A lone tryptophan lies on a strand at this site on a bacterial NUDIX domain-containing protein, near loops rich in glycine, proline and leucine and a helix bearing charged side chains. The binder is a 76-residue minibinder. All structures and outcomes here come from computer predictions scored at the interface, and none is a measurement.

Target: MAEKVYGFVLRDGEEERELLVFEHAGIPEAGLQVPGGTVEVGETPLQAVSREVLEESGLPLGGWEAATTFEANGQLWRCYVTTPAMVLPDTWRCEPLGPERAQGLRFEYRWTPLEGGDELAGAQEEARRAVAAFVAGRGG

Starting binder: MEREESLTLYFPYEEAPDAADVFRRLDPGQPVRRLSPSRAEINIPYPKGRYRIRLRYDAEDKLLILTVSVTFLEER

Predicted starting complex, target first:
């Protein structure tokens, strides 16, 4: 069973926590997503989530916490959360590294409320709900 | 033969992060190589290949340009 990692990047907005999400430029039917991908041979899940976020957003982030693990689409999904101290842009466009670049894909990043915001594509919405519960359970 | 890809982020000054925050947020123990007073480099050896992060910042340590490059390793 393939292992997937997803990186849920949070920031504290004025009223609420916000989640970093992206869309495929010119492909609205792909829906709203978070960066992630397959754990490679010889790689730990923590290495994979750092590498995937770096490749797909340009952001060199760490400090990941394991929020949830569940099966989706015949895969094992490991979802991580981080709230970086650094100030991040409100929006940016990214030409991701790797196979998505070969397909000509462009990612457009923005923020949405972690709870009550825009719905994520497919099983990523279930992941978002589990991450939100994890964050709330840690307390303030 | 090695395959290389890169991406670049440009930060408008008013949204520019502090370069020191980038250094603190990378995986622990990754050495930062100072190339000049305004440029630094971090090399991360992931199993997939060599990842290089190059930073350009100003005298106030505002990160202006971040370039991520990867050189994929061939196995024999």
């Amino acid at each position: 069973m393939a292992e997937k990692v997803y990186g849920f990047v949070l920031r504290d907005g004025e009223e609420e926590r916000e989640l970093l999400v992206f869309e495929h430029a010119g492909i609205p039917e792909a829906g709203l997503q978070v960066p992630g991908g397959t754990v490679e041979v010889g790689e730990t899940p923590l290495q994979a989530v750092s590498r995937e976020v770096l490749e797909e957003s340009g952001l060199p982030l760490g400090g990941w916490e394991a929020a949830t693990t569940f099966e989706a689409n015949g895969q094992l999904w490991r979802c991580y959360v981080t709230t970086p101290a650094m100030v991040l842009p409100d929006t940016w466009r990214c030409e991701p590294l790797g196979p998505e670049r070969a397909q000509g894909l462009r990612f457009e990043y923005r923020w949405t409320p972690l709870e009550g915001g825009d719905e994520l594509a497919g099983a990523q919405e279930e992941a978002r709900r589990a991450v939100a519960a994890f964050v709330a359970g840690r307390g303030g | 033969m090695e395959r290389e890809e890169s991406l670049t982020l440009y930060f408008p000054y008013e949204e520019a992060p502090d370069a020191a925050d980038v250094f603190r947020r990378l995986d622990p123990g990754q050495p930062v190589r100072r190339l000049s007073p305004s440029r630094a480099e971090i090399n991360i050896p992931y199993p997939k290949g060599r990842y290089r992060i190059r930073l350009r910042y100003d005298a106030e340590d505002k990160l202006l340009i971040l370039t991520v490059s990867v050189t994929f390793l061939e196995e024999r």

At the start, the binder's first strand runs past the target's L97, W92 and P89, its helix meets the target's P60 and M86, and its later strands face the target's R51, L54 and E55. Each mutant is made from the current lead and compared with it. All mutations are in the binder.

What happens when F11D, E15S and K48E are made together?

The mutant scores far below the starting design, with no reliable pose. F11D puts a charge where a ring rested on the target's P89, and K48E removes the lysine that paired with the target's E55. These costs may outweigh any relief from E15S, which removes a negative charge near the target's D90.

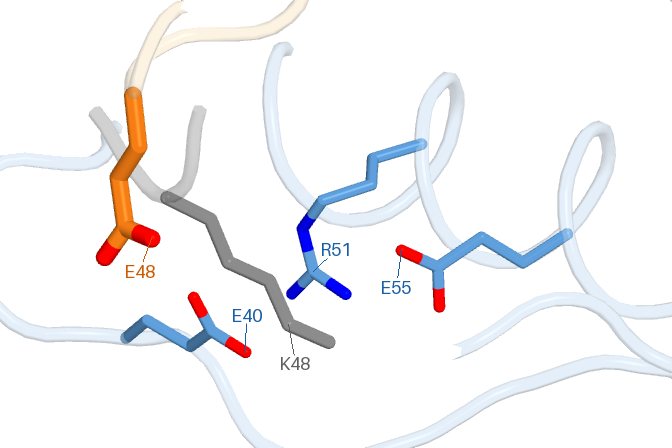
K48E beside the target's E40, R51 and E55, with the old side chain gray, the new one orange and target residues blue. Here and below, any dashes link polar atoms that lie close in one sampled model; the text goes by what most predictions agree on, which may be fewer bonds.

How do Y46V and V70F fare?

They score far below the starting design, and the binder cannot be placed with confidence. Valine may be too short to replace Y46 against the target's Q47 and R51, while phenylalanine may crowd the target's L97, which V70 touched.

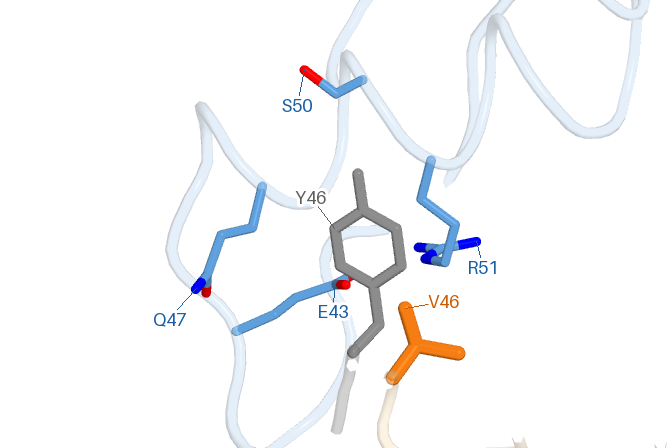
Y46V with the target's E43, Q47, S50 and R51.

What does F11Y do by itself?

It scores far above the starting design and becomes the current lead. Phenylalanine touched only the target's P89. Tyrosine also reaches the target's M86 and L88 and hydrogen-bonds to the V87 backbone. The ring seems to suit this nonpolar loop, while the added hydroxyl offers a partner for its main chain. The binder's helix also gains contacts with the target's P60 and A85.

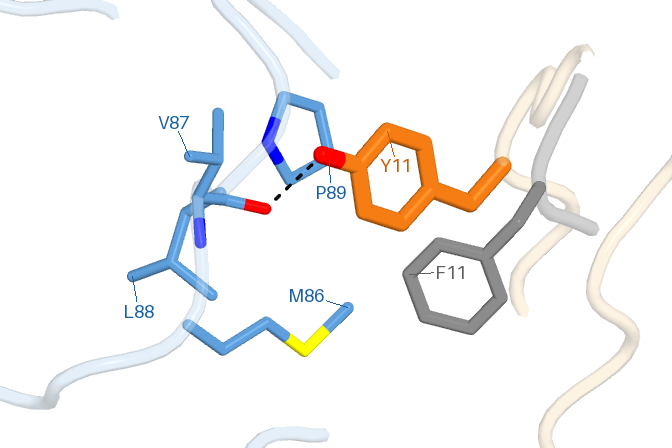
F11Y with the target's M86, V87, L88 and P89.

Where do P28W and Y46Q leave the design?

It scores far below the current lead, without a dependable pose. P28 lay against the target's P60, where tryptophan may be too bulky. Y46 covered the target's Q47, S50 and R51 and hydrogen-bonded to the R51 backbone, and glutamine lacks its broad ring. Either change could be responsible.

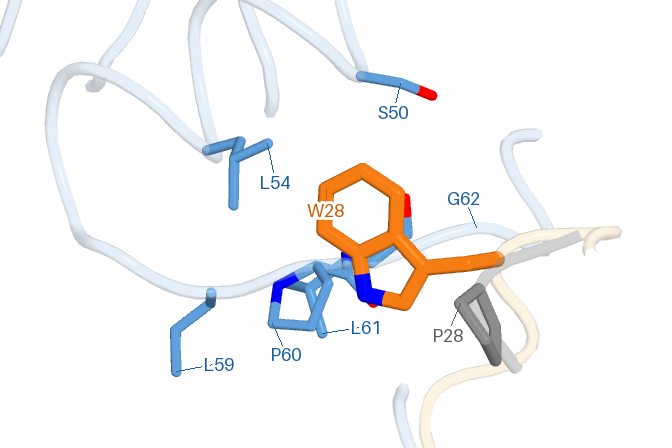
P28W, laid onto the earlier design's pose, with the target's S50, L54 and L59 through G62.

What comes of E5D with L7F?

This pair scores far below the current lead. The shorter D5 gives up a hydrogen bond to the target's G98 backbone and rests against R101. F7 keeps leucine's contact with the target's L97 and adds G58 and C94. The lost bond or an awkward fit of the ring may outweigh the extra packing.

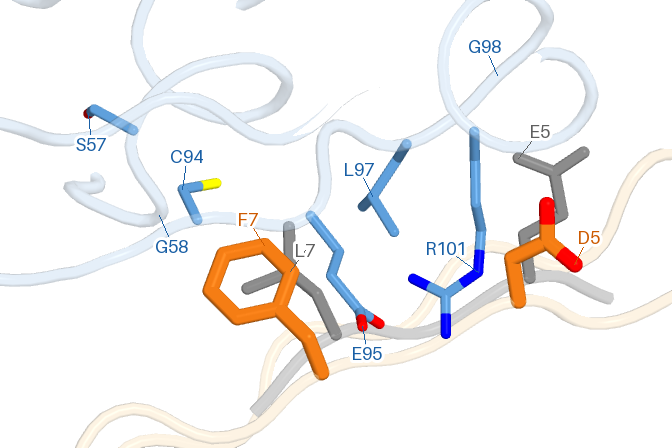
L7F and E5D with the target's G58, C94, L97, G98 and R101.

How about E5N, Y46L and L66V?

The three score far below the current lead. N5 hydrogen-bonds to the target's L97 backbone in place of G98. L46 still touches the target's Q47 and R51, but loses S50 and tyrosine's hydrogen bond. V66 only grazes the target, much as leucine did. The binder's Y11 also loses its backbone partner, so the cost may be spread widely.

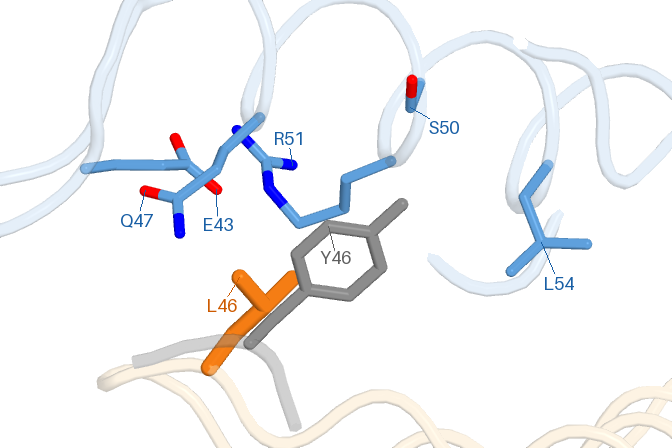
Y46L with the target's E43, Q47, S50, R51 and L54.

What is the effect of L7K and D27E?

The result scores far below the current lead. K7 still lies on the target's L97, but brings a charge to a nonpolar contact. E27 keeps the backbone bond to the target's G62 while its packing moves to G63. The binder's S6 and Y11 both lose hydrogen bonds, suggesting a disturbed first strand.

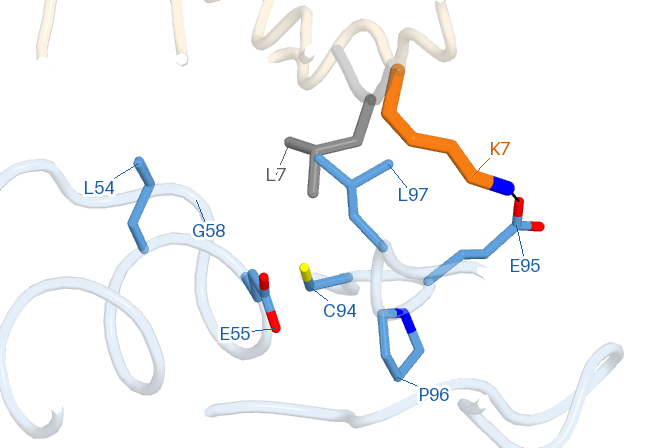
L7K with the target's L54, G58, C94 and L97.

What follows from Y11N and Y51W?

The mutant scores below the current lead. Asparagine makes no lasting contact with the target loop that Y11 covered. W51 keeps the packing on the target's R51, L54 and E55 but loses the hydrogen bond to E55. The binder shifts, and its E5 ends up near the like charge of the target's E95.

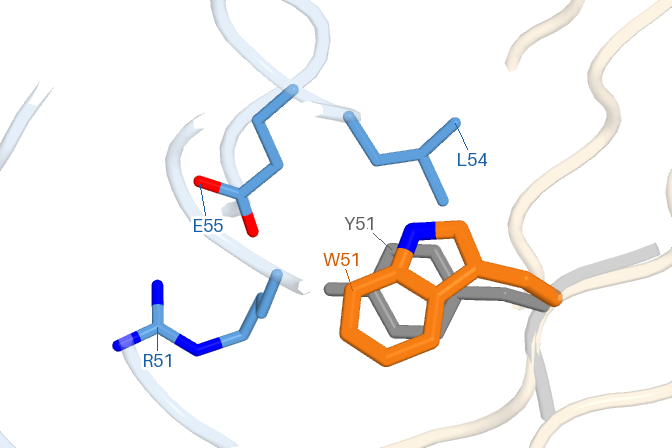
Y51W with the target's R51, L54 and E55.

What does L7V do alone?

It scores below the current lead. Valine still touches the target's L97 and adds E95, while the binder's Y11 loses its bond to the target's V87. The local contacts offer little explanation, though a shorter side chain branched near the backbone may seat the strand differently.

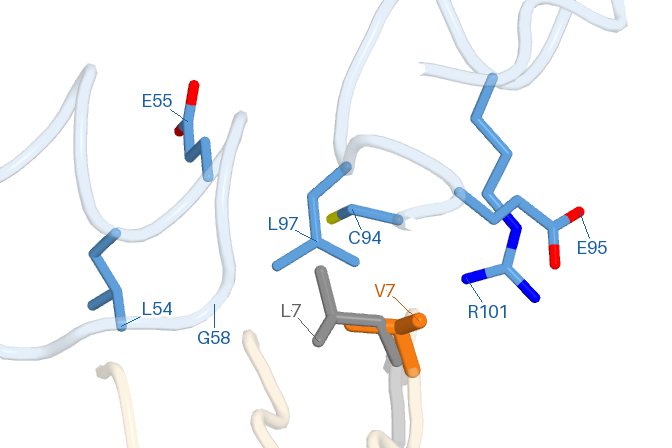
L7V with the target's G58, C94, E95 and L97.

And K48E on its own?

This mutant scores below the current lead. Here K48 only brushes the target's E40, and glutamate holds no stable contact. The binder's neighboring Y46 and P47 lose packing on the target's S50 and G42. Repulsion from the target's acidic residues may be moving the loop.

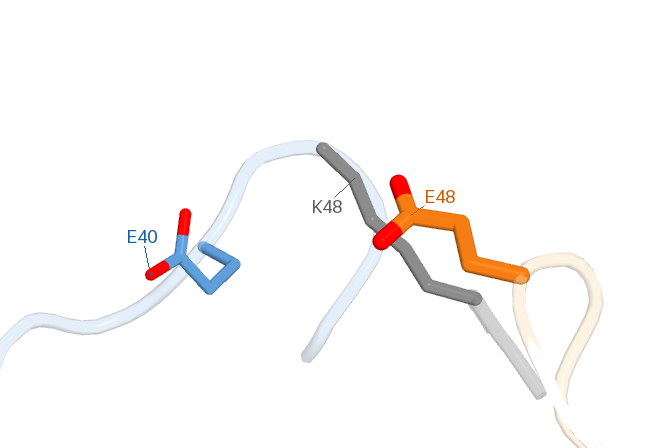
K48E with the target's E40.

How does L7V fare alongside F23Y and L64V?

The combination scores far below the current lead and yields no trustworthy pose. F23Y adds a hydroxyl to a ring that lay on the target's P60, and L64V shortens a residue that skimmed the target's M86. L7V alone cost less, so the other two probably add to the loss.

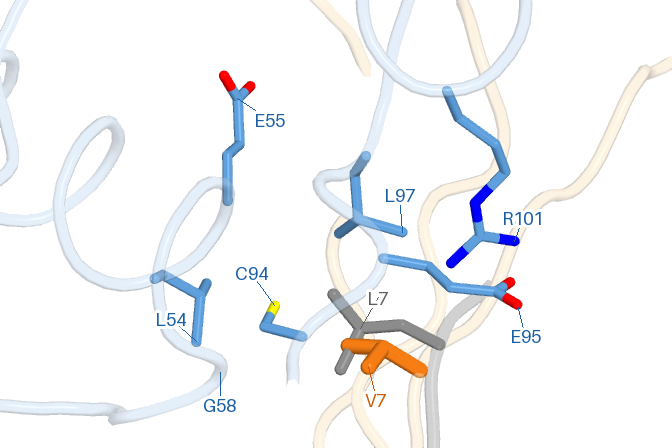
L7V with the target's L54, G58, E95 and L97.

What does V68I bring?

It scores far below the current lead, and its placement is uncertain. V68 sat against the target's L54, G58 and L97. Isoleucine is similarly nonpolar and only one carbon larger, which suggests that this spot has very little spare room.

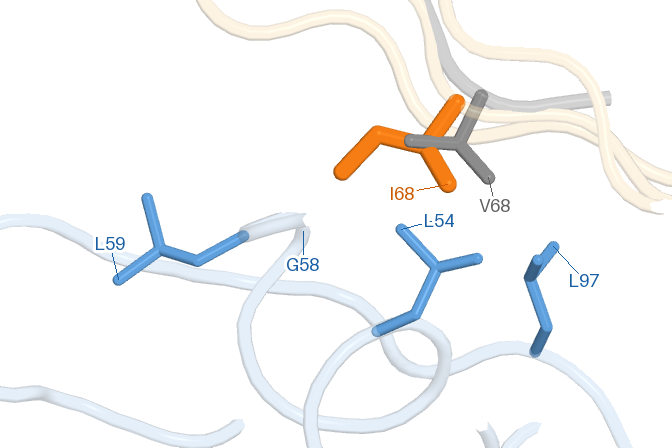
V68I, laid onto the earlier design's pose, with the target's L54, G58, L59 and L97.

What happens with D27N, Y51V and L66D?

Together they score far below the current lead. N27 extends its contacts from the target's G62 to P60 and L61. V51, however, scarcely reaches the target's L54, giving up tyrosine's coverage of R51 and E55. D66 swaps a lightly touching leucine for a charge with no regular partner. The latter two changes look the likelier costs.

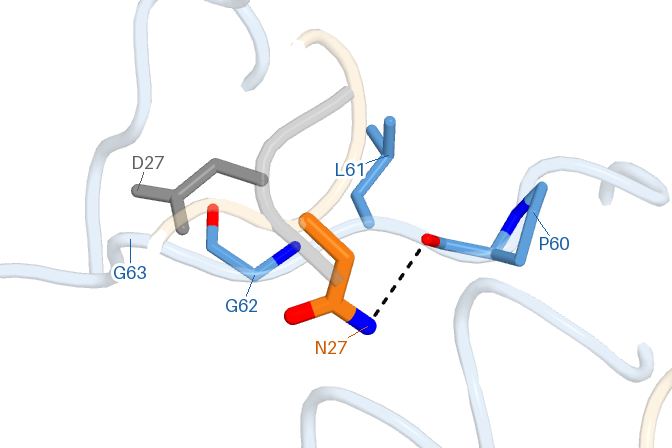
D27N with the target's P60, L61, G62 and G63.

How do L26V, P28F and I42V turn out?

They score far below the current lead, with no convincing pose. All three original residues touched the target's P60, and L26 also reached its L61 and M86. Shrinking two and enlarging the third plausibly spoils the fit around that proline.

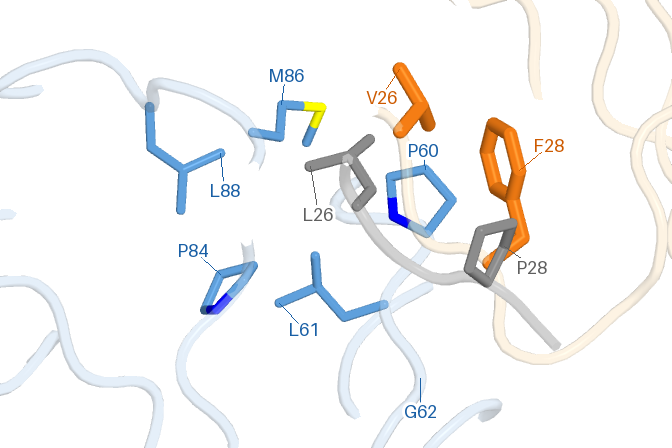
L26V and P28F with the target's P60, L61, G62 and M86.

What about L7I, R25M and Y51H?

This mutant scores below the current lead. I7 adds the target's G58 and C94 to L97, M25 adds a backbone bond to the target's M86, and H51 keeps tyrosine's contacts, including the bond to the target's E55. These do not explain the drop, though the binder's Y11, I42 and Y46 each lose a contact.

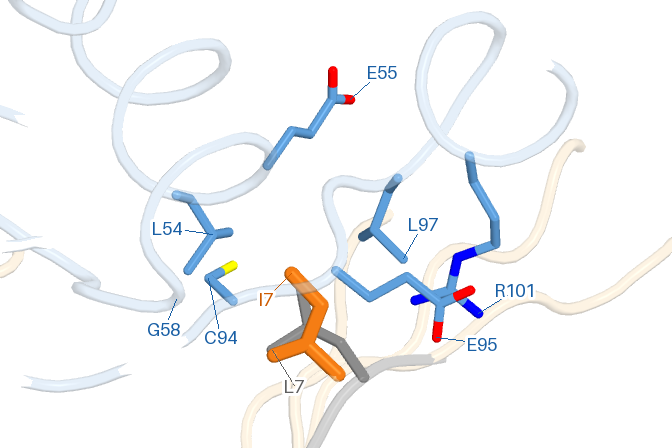
L7I with the target's G58, C94, E95 and L97.

What do R25L and L26M do as a pair?

They score above the current lead, and both are carried forward. L25 keeps arginine's packing and backbone bond with the target's A85 and M86 region and adds a backbone bond to M86. M26 keeps leucine's contacts with the target's P60, L61, G62 and M86. Uncharged side chains may suit this nonpolar patch, though neither mutation is tested alone. The binder's Y46 gains a hydrogen bond to the target's S50, while Y11 loses its bond to V87, so that loss is not always decisive.

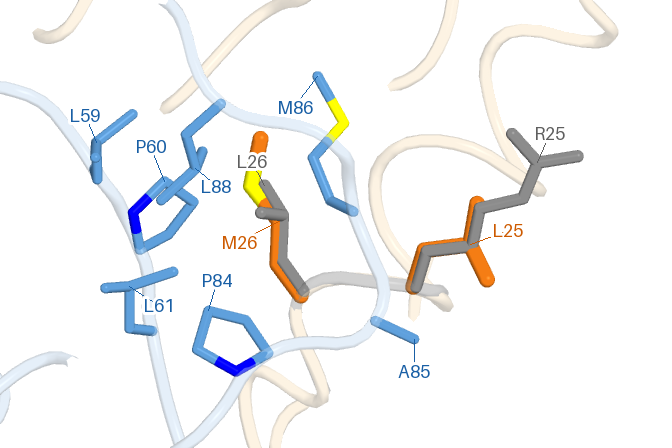
L26M and R25L with the target's P60, L61, A85 and M86.

Where do I44L, G49S and Y51F lead?

The trio scores above the current lead and replaces it. F51 keeps the packing on the target's R51, L54 and E55 without the hydrogen bond, so the ring appears to matter more than its hydroxyl. L44 lightly touches the target's P60 as well as L54, and S49 newly grazes the target's R51. The binder's K48 is no longer near that arginine's like charge, and its V70 and F72 gain contacts with the target's L97 and G98. No single mutation can take the credit.

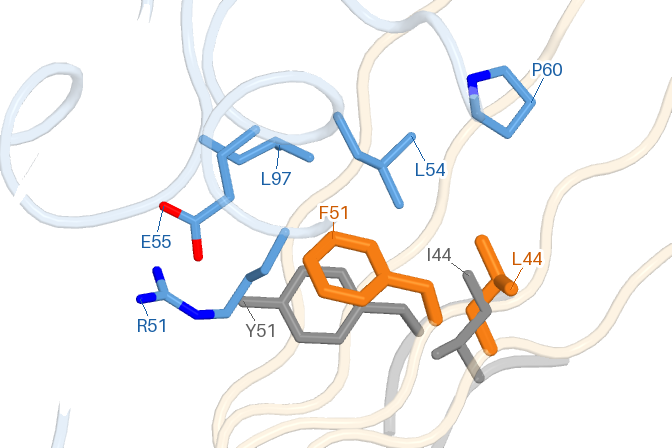
Y51F and I44L with the target's R51, L54, E55 and P60.

How does D27S compare?

It scores about level with the current lead and is not kept. Serine loses the backbone bond to the target's G62 and only brushes P60 through G62, and the binder's L25 loses its backbone bonds too. New packing by the binder's P28 and I53 may compensate.

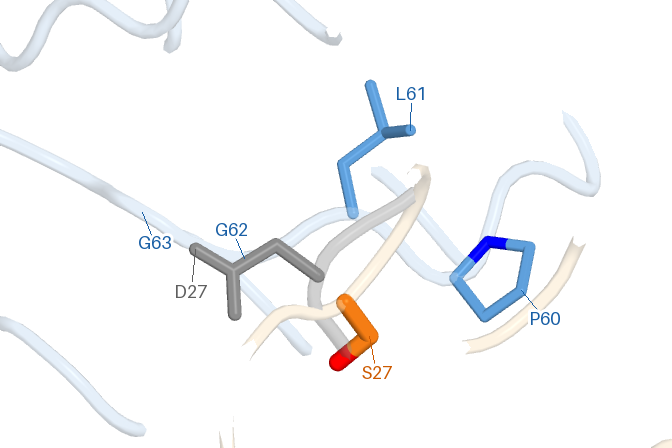
D27S with the target's P60, L61, G62 and G63.

What results from P47N, F51Y and V68T?

The mutant scores below the current lead. N47 gives up proline's packing on the target's G42 and E43 for a faint contact with V41. Y51 restores the bond to the target's E55. T68 keeps the target's L54 and L97 but loses G58, and its hydroxyl may be poorly suited between two leucines.

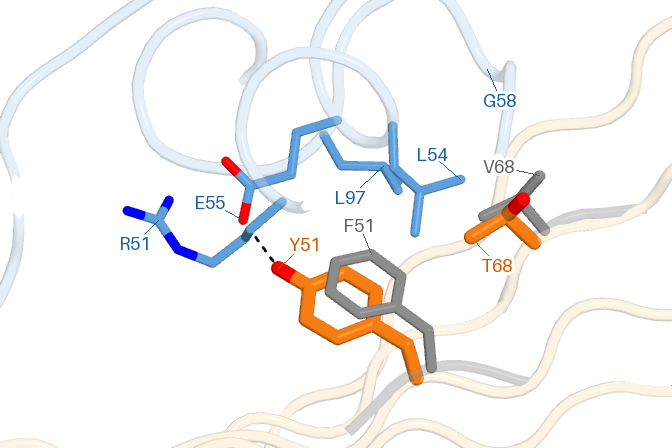
F51Y and V68T with the target's R51, L54, E55, G58 and L97.

The best design carries F11Y, R25L, L26M, I44L, G49S and Y51F. It scores far above the start and has a confidently predicted interface, in which the binder's Y11 hydrogen-bonds to the backbone of the target's V87 and L88.

Final binder: MEREESLTLYYPYEEAPDAADVFRLMDPGQPVRRLSPSRAEINLPYPKSRFRIRLRYDAEDKLLILTVSVTFLEER

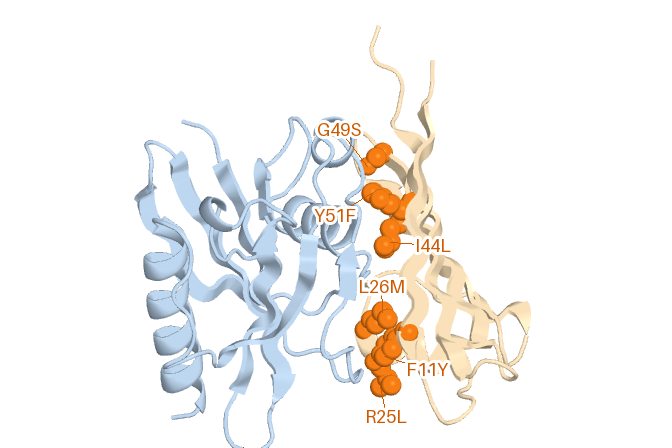
The final complex, with the target pale blue, the binder pale orange and side chains that differ from the start as orange spheres.

Against this target, the predictions favor nonpolar packing supported by hydrogen bonds to the target's backbone. The clearest preference is tyrosine at binder position 11, covering the target's loop from M86 to P89. Leucine at 7 and valine at 68 suit the area around the target's G58 and L97, and each beats a close relative tested alone.

From mutations made in groups, the predictions more tentatively favor L25 and M26 beside the target's M86, and keeping F23, P28 and I42 around the target's P60. They also favor rings at binder positions 46 and 51 against the target's helix, with no apparent need for a hydroxyl at 51. Position 27 tolerates serine.

The changes to avoid, by these predictions, are extra bulk at 68, valine at 7 and glutamate at 48, and probably also large rings at 28 or charges on the nonpolar contacts. Added contacts at one residue often come with a lower score, so the fit of the whole interface is the better guide.